The target is mitochondrial oligoribonuclease from a bilaterian animal, an enzyme that degrades very short RNAs. The site centres on its strand residues I12 to D20 and L90 to G92, along with the surrounding helices and loops.

Target sequence: MTGLEIEKDQIIEMACIITDSDLNILAEGPNLIINQPDELLDGMSDWCKEHHGRSGLTQAVRDSRITLQQAEYEFLSFIRQHTPPGHCPLAGNSVHADKKFLDKYMPQFMCHLHYRIIDVSTIKELCRRWFPEEYTHAPQKKASHRALDDIQESIKELQFYRENVFKMRMDRKRKIVENGNILG

Starting 64-residue minibinder: QVLTPGERKERKQRNSRLARRDLRAARAAANPSDADVVAIFMKNDAADTIIFVRAIATNDTTRD

Backbone model:
Amino acid sequence: MTGLEIEKDQIIEMACIITDSDLNILAEGPNLIINQPDELLDGMSDWCKEHHGRSGLTQAVRDSRITLQQAEYEFLSFIRQHTPPGHCPLAGNSVHADKKFLDKYMPQFMCHLHYRIIDVSTIKELCRRWFPEEYTHAPQKKASHRALDDIQESIKELQFYRENVFKMRMDRKRKIVENGNILG
Amino acid sequence: QVLTPGERKERKQRNSRLARRDLRAARAAANPSDADVVAIFMKNDAADTIIFVRAIATNDTTRD
């Protein structure tokens, strides 16, 4: 379905943004295009060739001088400047897929993170089932298929759920606490 | 007794703003010492930060 094969496919673009717990952007990290062999790029699916060709990503990958090892160093340096080791989760849409690739290809970067993830797509699926009215108002995504744009869209999506679903839950929690202490 | 949900939210928002101010101040100080870096990481907001990442691979497609 996705066409991702961990043993064959390679990372070609990566971006990172750090937020506080309220989803305010604290720092924008590197946005790097990582060089890969032309044979690998030429072997991509027809959909990926067309889409990444249209965006300019494929040619930027061919032209990049940034190796995977250099990219890992730059991303690790960035997150070390802003986060304590072992405490902060990886976040994004369907981010388990990103984690699978990063665990294999950027293990030193991943060693800095907590093992848990915040997967916006999980929240999306719960909101679609439990809060369908609110869900229909979620921000539409342009789906440019570029790393930084995807992250910005993930943050906006999670902000939407926080403001329109979780805040409603917080108001209900306050009411429950007040009612639950009827005897005391 | 117990803070209301609104009072808890205000406290959390204030703590987040204070931590972000402190982080910005540390970054404005060129070449912070190791002690300065450790002090930044001892703030609650630094431990509560979230690292958003997108790593696009070959044959990768749309994520939701």
């Amino acid at each position: 379905m996705t066409g991702l094969e961990i043993e064959k496919d390679q990372i070609i673009e990566m971006a990172c943004i750090i937020t506080d717990s309220d989803l305010n952007i604290l720092a924008e990290g590197p946005n790097l295009i990582i060089n890969q062999p032309d044979e690998l790029l030429d072997g991509m699916s027809d959909w990926c060739k067309e889409h990444h060709g249209r965006s300019g990503l494929t040619q930027a990958v061919r032209d990049s001088r940034i190796t995977l090892q250099q990219a890992e160093y730059e991303f690790l340096s960035f997150i070390r400047q802003h986060t304590p080791p072992g405490h902060c989760p990886l976040a994004g849409n369907s981010v388990h897929a990103d984690k699978k690739f990063l665990d294999k290809y950027m293990p030193q970067f991943m060693c800095h993170l907590h093992y848990r993830i915040i997967d916006v797509s999980t929240i999306k699926e719960l909101c679609r089932r439990w809060f369908p009215e609110e869900y229909t108002h979620a921000p539409q995504k342009k789906a440019s298929h570029r790393a930084l744009d995807d992250i910005q869209e993930s943050i906006k999506e999670l902000q939407f759920y926080r403001e329109n679903v979780f805040k409603m839950r917080m108001d209900r929690k306050r009411k429950i606490v007040e009612n639950g202490n009827i005897l005391g | 007794q117990v803070l209301t949900p609104g009072e808890r939210k205000e406290r959390k928002q204030r703590n987040s703003r204070l931590a972000r101010r402190d982080l910005r101040a540390a970054r404005a100080a060129a070449n912070p010492s190791d002690a300065d870096v450790v002090a930044i990481f001892m703030k609650n907001d630094a431990a509560d930060t979230i690292i958003f990442v997108r790593a696009i691979a070959t044959n990768d497609t749309t994520r939701d």

All structures here are computed, and the effect of each swap is inferred from how the modelled interface rates, with nothing measured. In the starting design, which is the first baseline, binder residues 50 to 56 form a strand that pairs with the target's backbone.

The first candidate swaps T to L at position 49 and R to N at position 63, and is predicted to be neutral. On the binder strand, L49 rests against target I18, D20 and T83, which threonine only grazed. In the tail, N63 gives up arginine's salt bridge to target D98. The changes may cancel, or both may matter little.

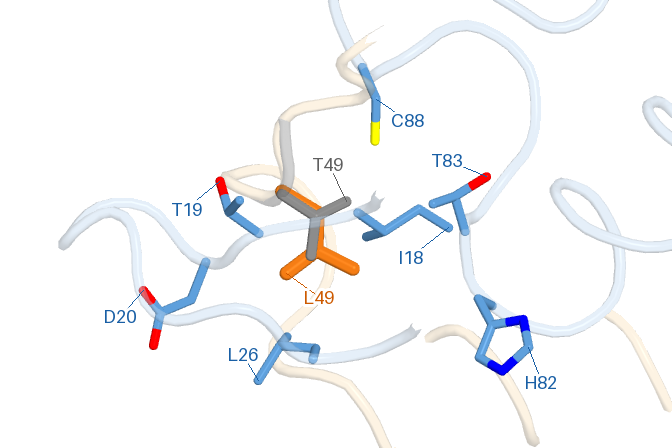
T to L at position 49 near target I18, D20 and T83, with the old side chain gray, the new one orange and target residues blue. The close-ups each come from a single predicted structure, whose polar contacts are dashed; a bond that most other predictions lack is treated as absent in the text.

With F to L at position 41 and F to Y at position 52, computed binding stays level. L41, in the binder's second helix, picks up target P84. Y52 keeps the strand pairing and adds a hydrogen bond to target T19, but leaves L23 and S154. The baseline stands.

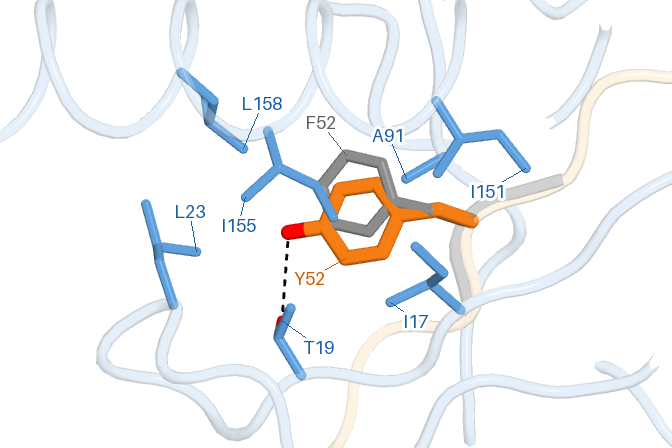
F to Y at position 52, with target I17, T19, I151 and I155.

Next come I to F at position 50 and R to N at position 54, both on the strand. Predicted affinity is much higher, and this becomes the baseline. Where isoleucine leaned only on target I118, the broader F50 ring also covers S21, L23 and P89. N54 loses salt bridges to target D98 and D150 but keeps its backbone bond to A15 and its packing on A147 and I151. Better hydrophobic coverage could explain the gain, as could relief from fitting a long charged side chain into the site; the pair cannot be separated.

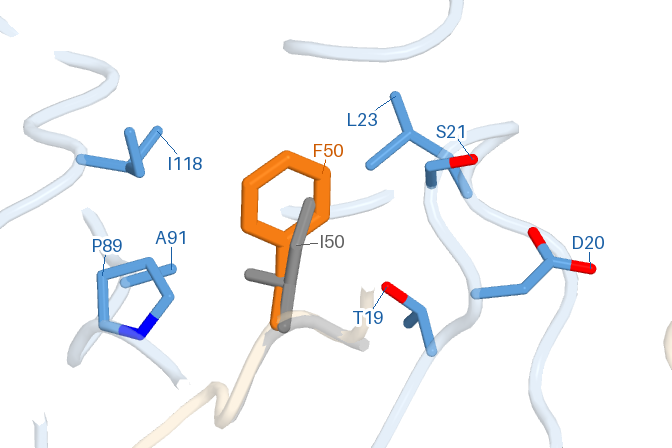
I to F at position 50, with target S21, L23, P89 and I118.

Swapping R to K at position 27 and I to Y at position 51 is predicted to be strongly deleterious, and the binder no longer docks convincingly. The first-helix swap keeps a positive charge where R27 lay near target R80. I51, though, nestled among target I79, T83, C88 and L113, so I suspect tyrosine is too bulky and polar there.

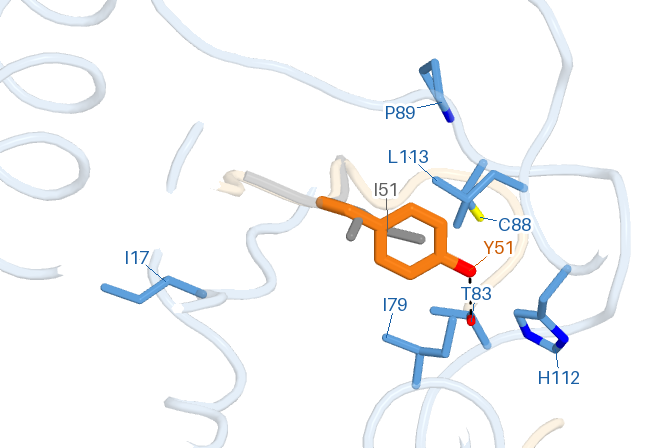
I to Y at position 51, with target I79, T83, C88 and L113.

For I to H at position 56 with A to L at position 57, computed binding drops sharply, leaving no reliable placement. At this end of the strand, I56 lay against target I12, R146 and A147, and A57 against F101. Histidine may suit that packing poorly, or leucine may need too much room.

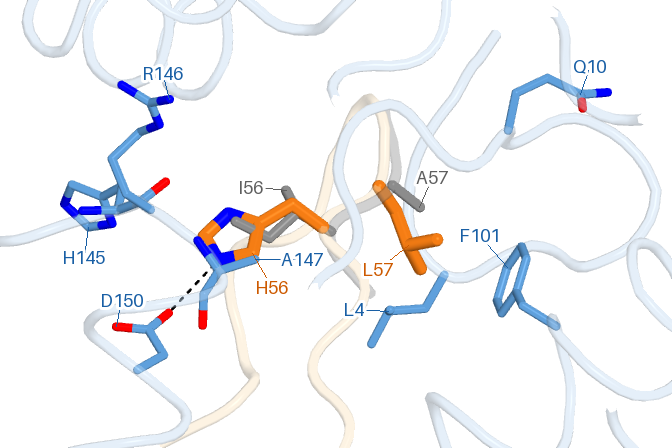
I to H at position 56 and A to L at position 57, with target F101, R146 and A147.

Two loop swaps, A to D at position 47 and D to G at position 60, give far lower predicted affinity and an uncertain binding mode. A47 touched target P84, and D60 touched target L4. Those modest contacts hardly explain so large a loss.

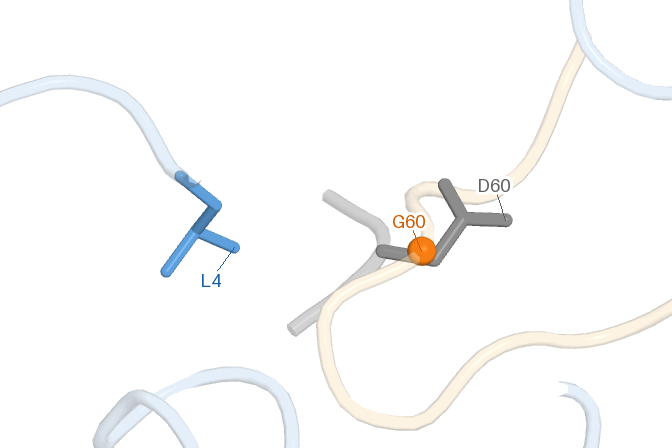
D to G at position 60, beside target L4.

The candidate with D to Y at position 60 and R to K at position 63 is predicted to be highly deleterious. Y60 trades target L4 for A97 and F101, while K63 loses the D98 salt bridge and merely brushes H145. That bridge also went in the neutral first candidate, so suspicion falls more on position 60.

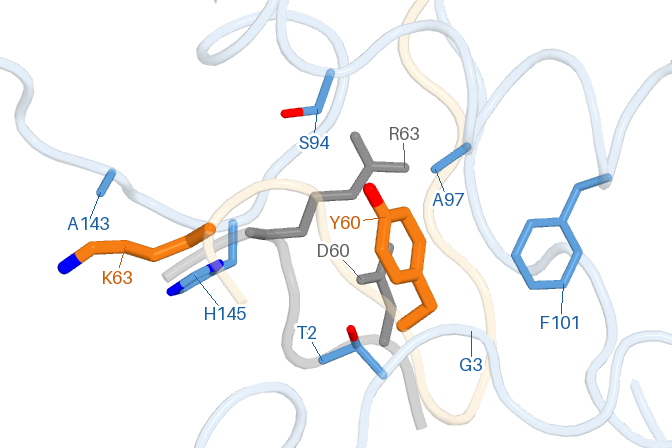
D to Y at position 60 and R to K at position 63, with target A97, F101 and H145.

After A to G at position 47 and I to L at position 51, computed binding goes down. G47 has only a faint hold on target P84. L51 keeps its backbone bonds but shifts from target T83 and C88 toward C16, I18 and F109, and binder R8 loses its salt bridge to target D22. Isoleucine's shape may fit better, though glycine could also loosen the loop.

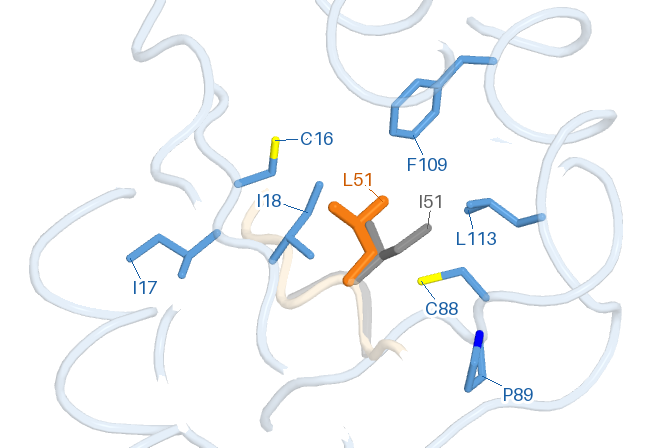
I to L at position 51, with target C16, I18, C88 and F109.

In the first helix, K to F at position 12 and S to H at position 16 are together predicted to be beneficial, and both join the baseline. F12 gives up lysine's bonds to target S21 and D22 and lies across D20 and L26. H16 keeps serine's contact with L26 and reaches target H82, hydrogen bonding to its backbone. Binder R20 and R27 also gain bonds to the backbone of target Q81 and R80, suggesting that the rings seat the whole helix better.

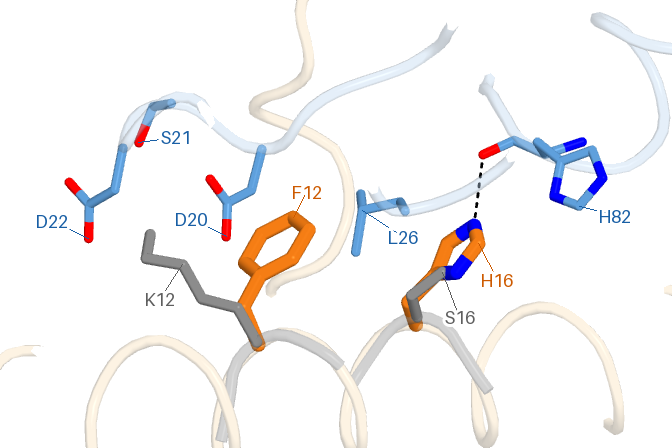
K to F at position 12 and S to H at position 16, with target D20, L26 and H82.

Predicted affinity is lower with R to H at position 8 and A to E at position 55. H8 loses the first helix's salt bridge to target D22. On the strand, E55 retains alanine's backbone bond to target D98 but brings its own negative charge close to that aspartate. Either electrostatic change could be responsible.

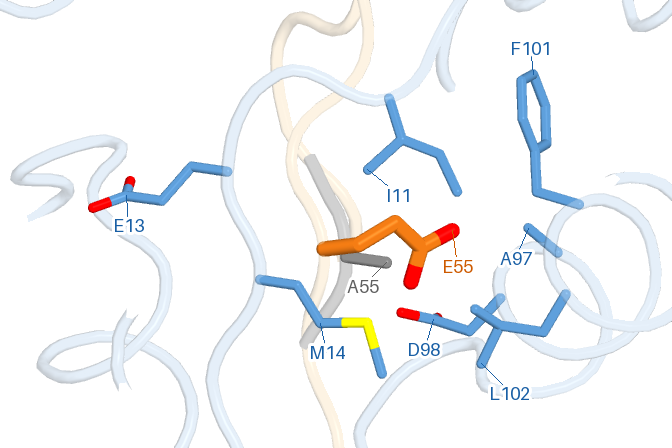
A to E at position 55, with target I11, M14 and D98.

Combining D to L at position 34 with F to K at position 50 sends computed binding far down, with no dependable docked structure. D34, in the second helix, touched target P85. The likelier cause is putting a charge where F50 covered the greasy patch of target L23, P89 and I118.

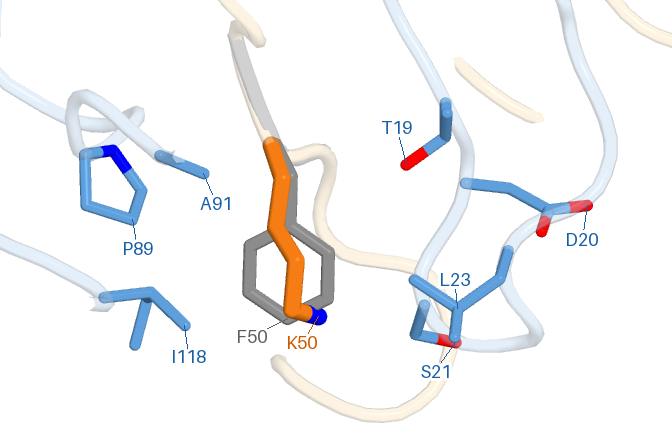
F to K at position 50, with target L23, P89 and I118.

With Q to E at position 13 and F to Q at position 41, predicted affinity is much lower. Q13 only skimmed target I25 and L26, and E13 makes no lasting contact. F41 sits against target H82, T83 and P84 in this baseline, and glutamine loses all three, which plausibly matters more.

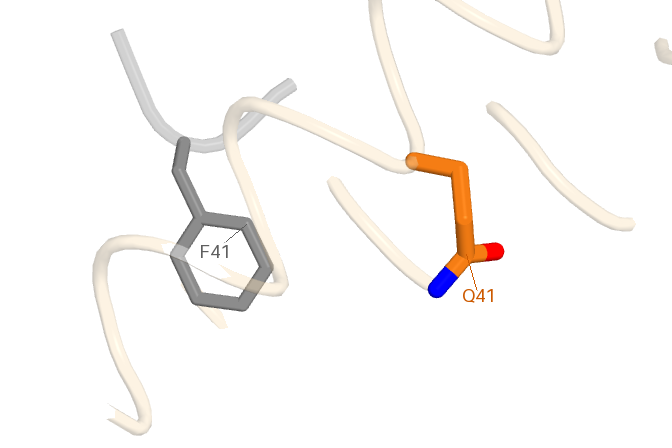
F to Q at position 41, with the old binder laid onto the new pose.

The pairing of N to A at position 54 and A to V at position 55 is predicted to be neutral, so neither is kept. A54 makes the same contacts as asparagine, suggesting the amide is dispensable. V55 adds packing on target I11, D98 and L102 without a net gain.

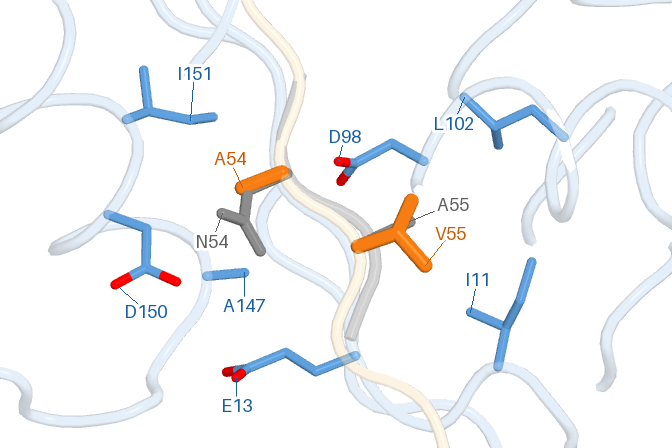
N to A at position 54 and A to V at position 55, with target I11, L102, A147 and I151.

Given F to V at position 41 and A to L at position 47, computed binding falls steeply. V41 touches target P84 and H87 but loses H82 and T83, while L47, like alanine, makes only glancing contacts. Binder H16 also loses its bond to H82, so the ring at 41 may help support the first helix.

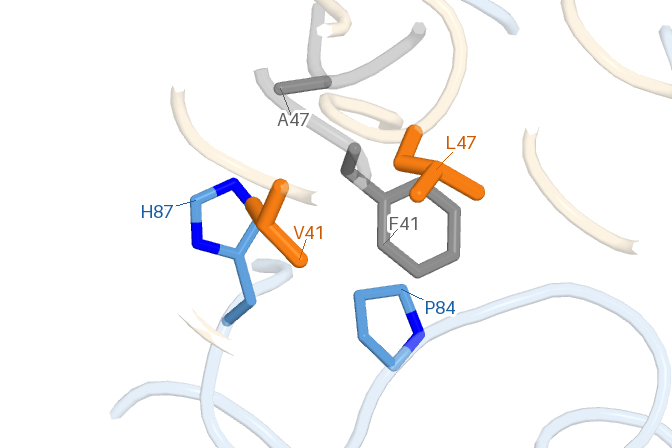
F to V at position 41 and A to L at position 47 near target P84 and H87, with the old binder laid onto the new pose.

Swapping F to L at position 12 and F to P at position 41 is predicted to be severely deleterious. L12 lets go of target D20 and L26, and P41 of H82, T83 and P84. Proline may also distort the second helix.

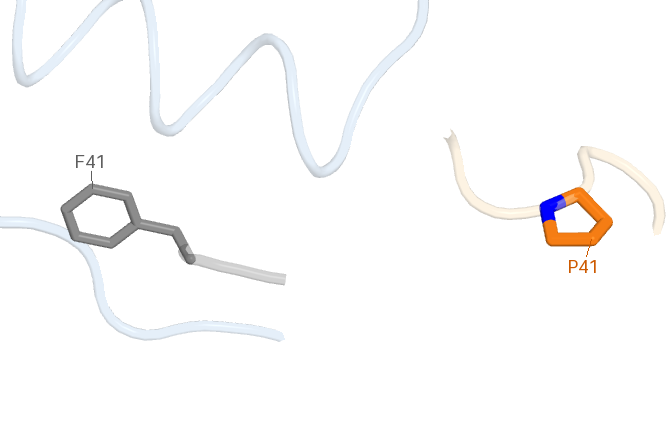
F to P at position 41, with the old binder laid onto the new pose.

The best design overall carries F12, H16, F50 and N54. Its modelled interface is confident, and its predicted affinity is much higher than the starting design's.

Final sequence: QVLTPGERKERFQRNHRLARRDLRAARAAANPSDADVVAIFMKNDAADTFIFVNAIATNDTTRD

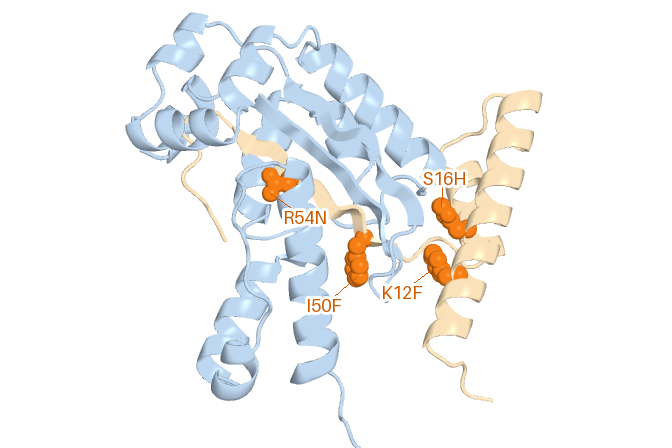
The final complex, with the target pale blue, the binder pale orange and side chains that differ from the start as orange spheres.

The predictions favor a binder strand paired with the target's backbone and lined with hydrophobic side chains: phenylalanine at 50, isoleucine at 51 and 56, and an aromatic at 52. Positions 54 and 55 do well with compact, uncharged residues. On the helices, they favor rings at 12, 16 and 41 against target L26 and H82 to P84, with R8 beside target D22. Leucine at 41 is tolerated only in an early candidate, before F41 makes steady contact.

Since every swap came with a partner, the warnings are tentative. The predictions argue against charge at 50 or 55, glutamine, valine or proline at 41, added bulk at 51 or 57, and replacing A47 or D60.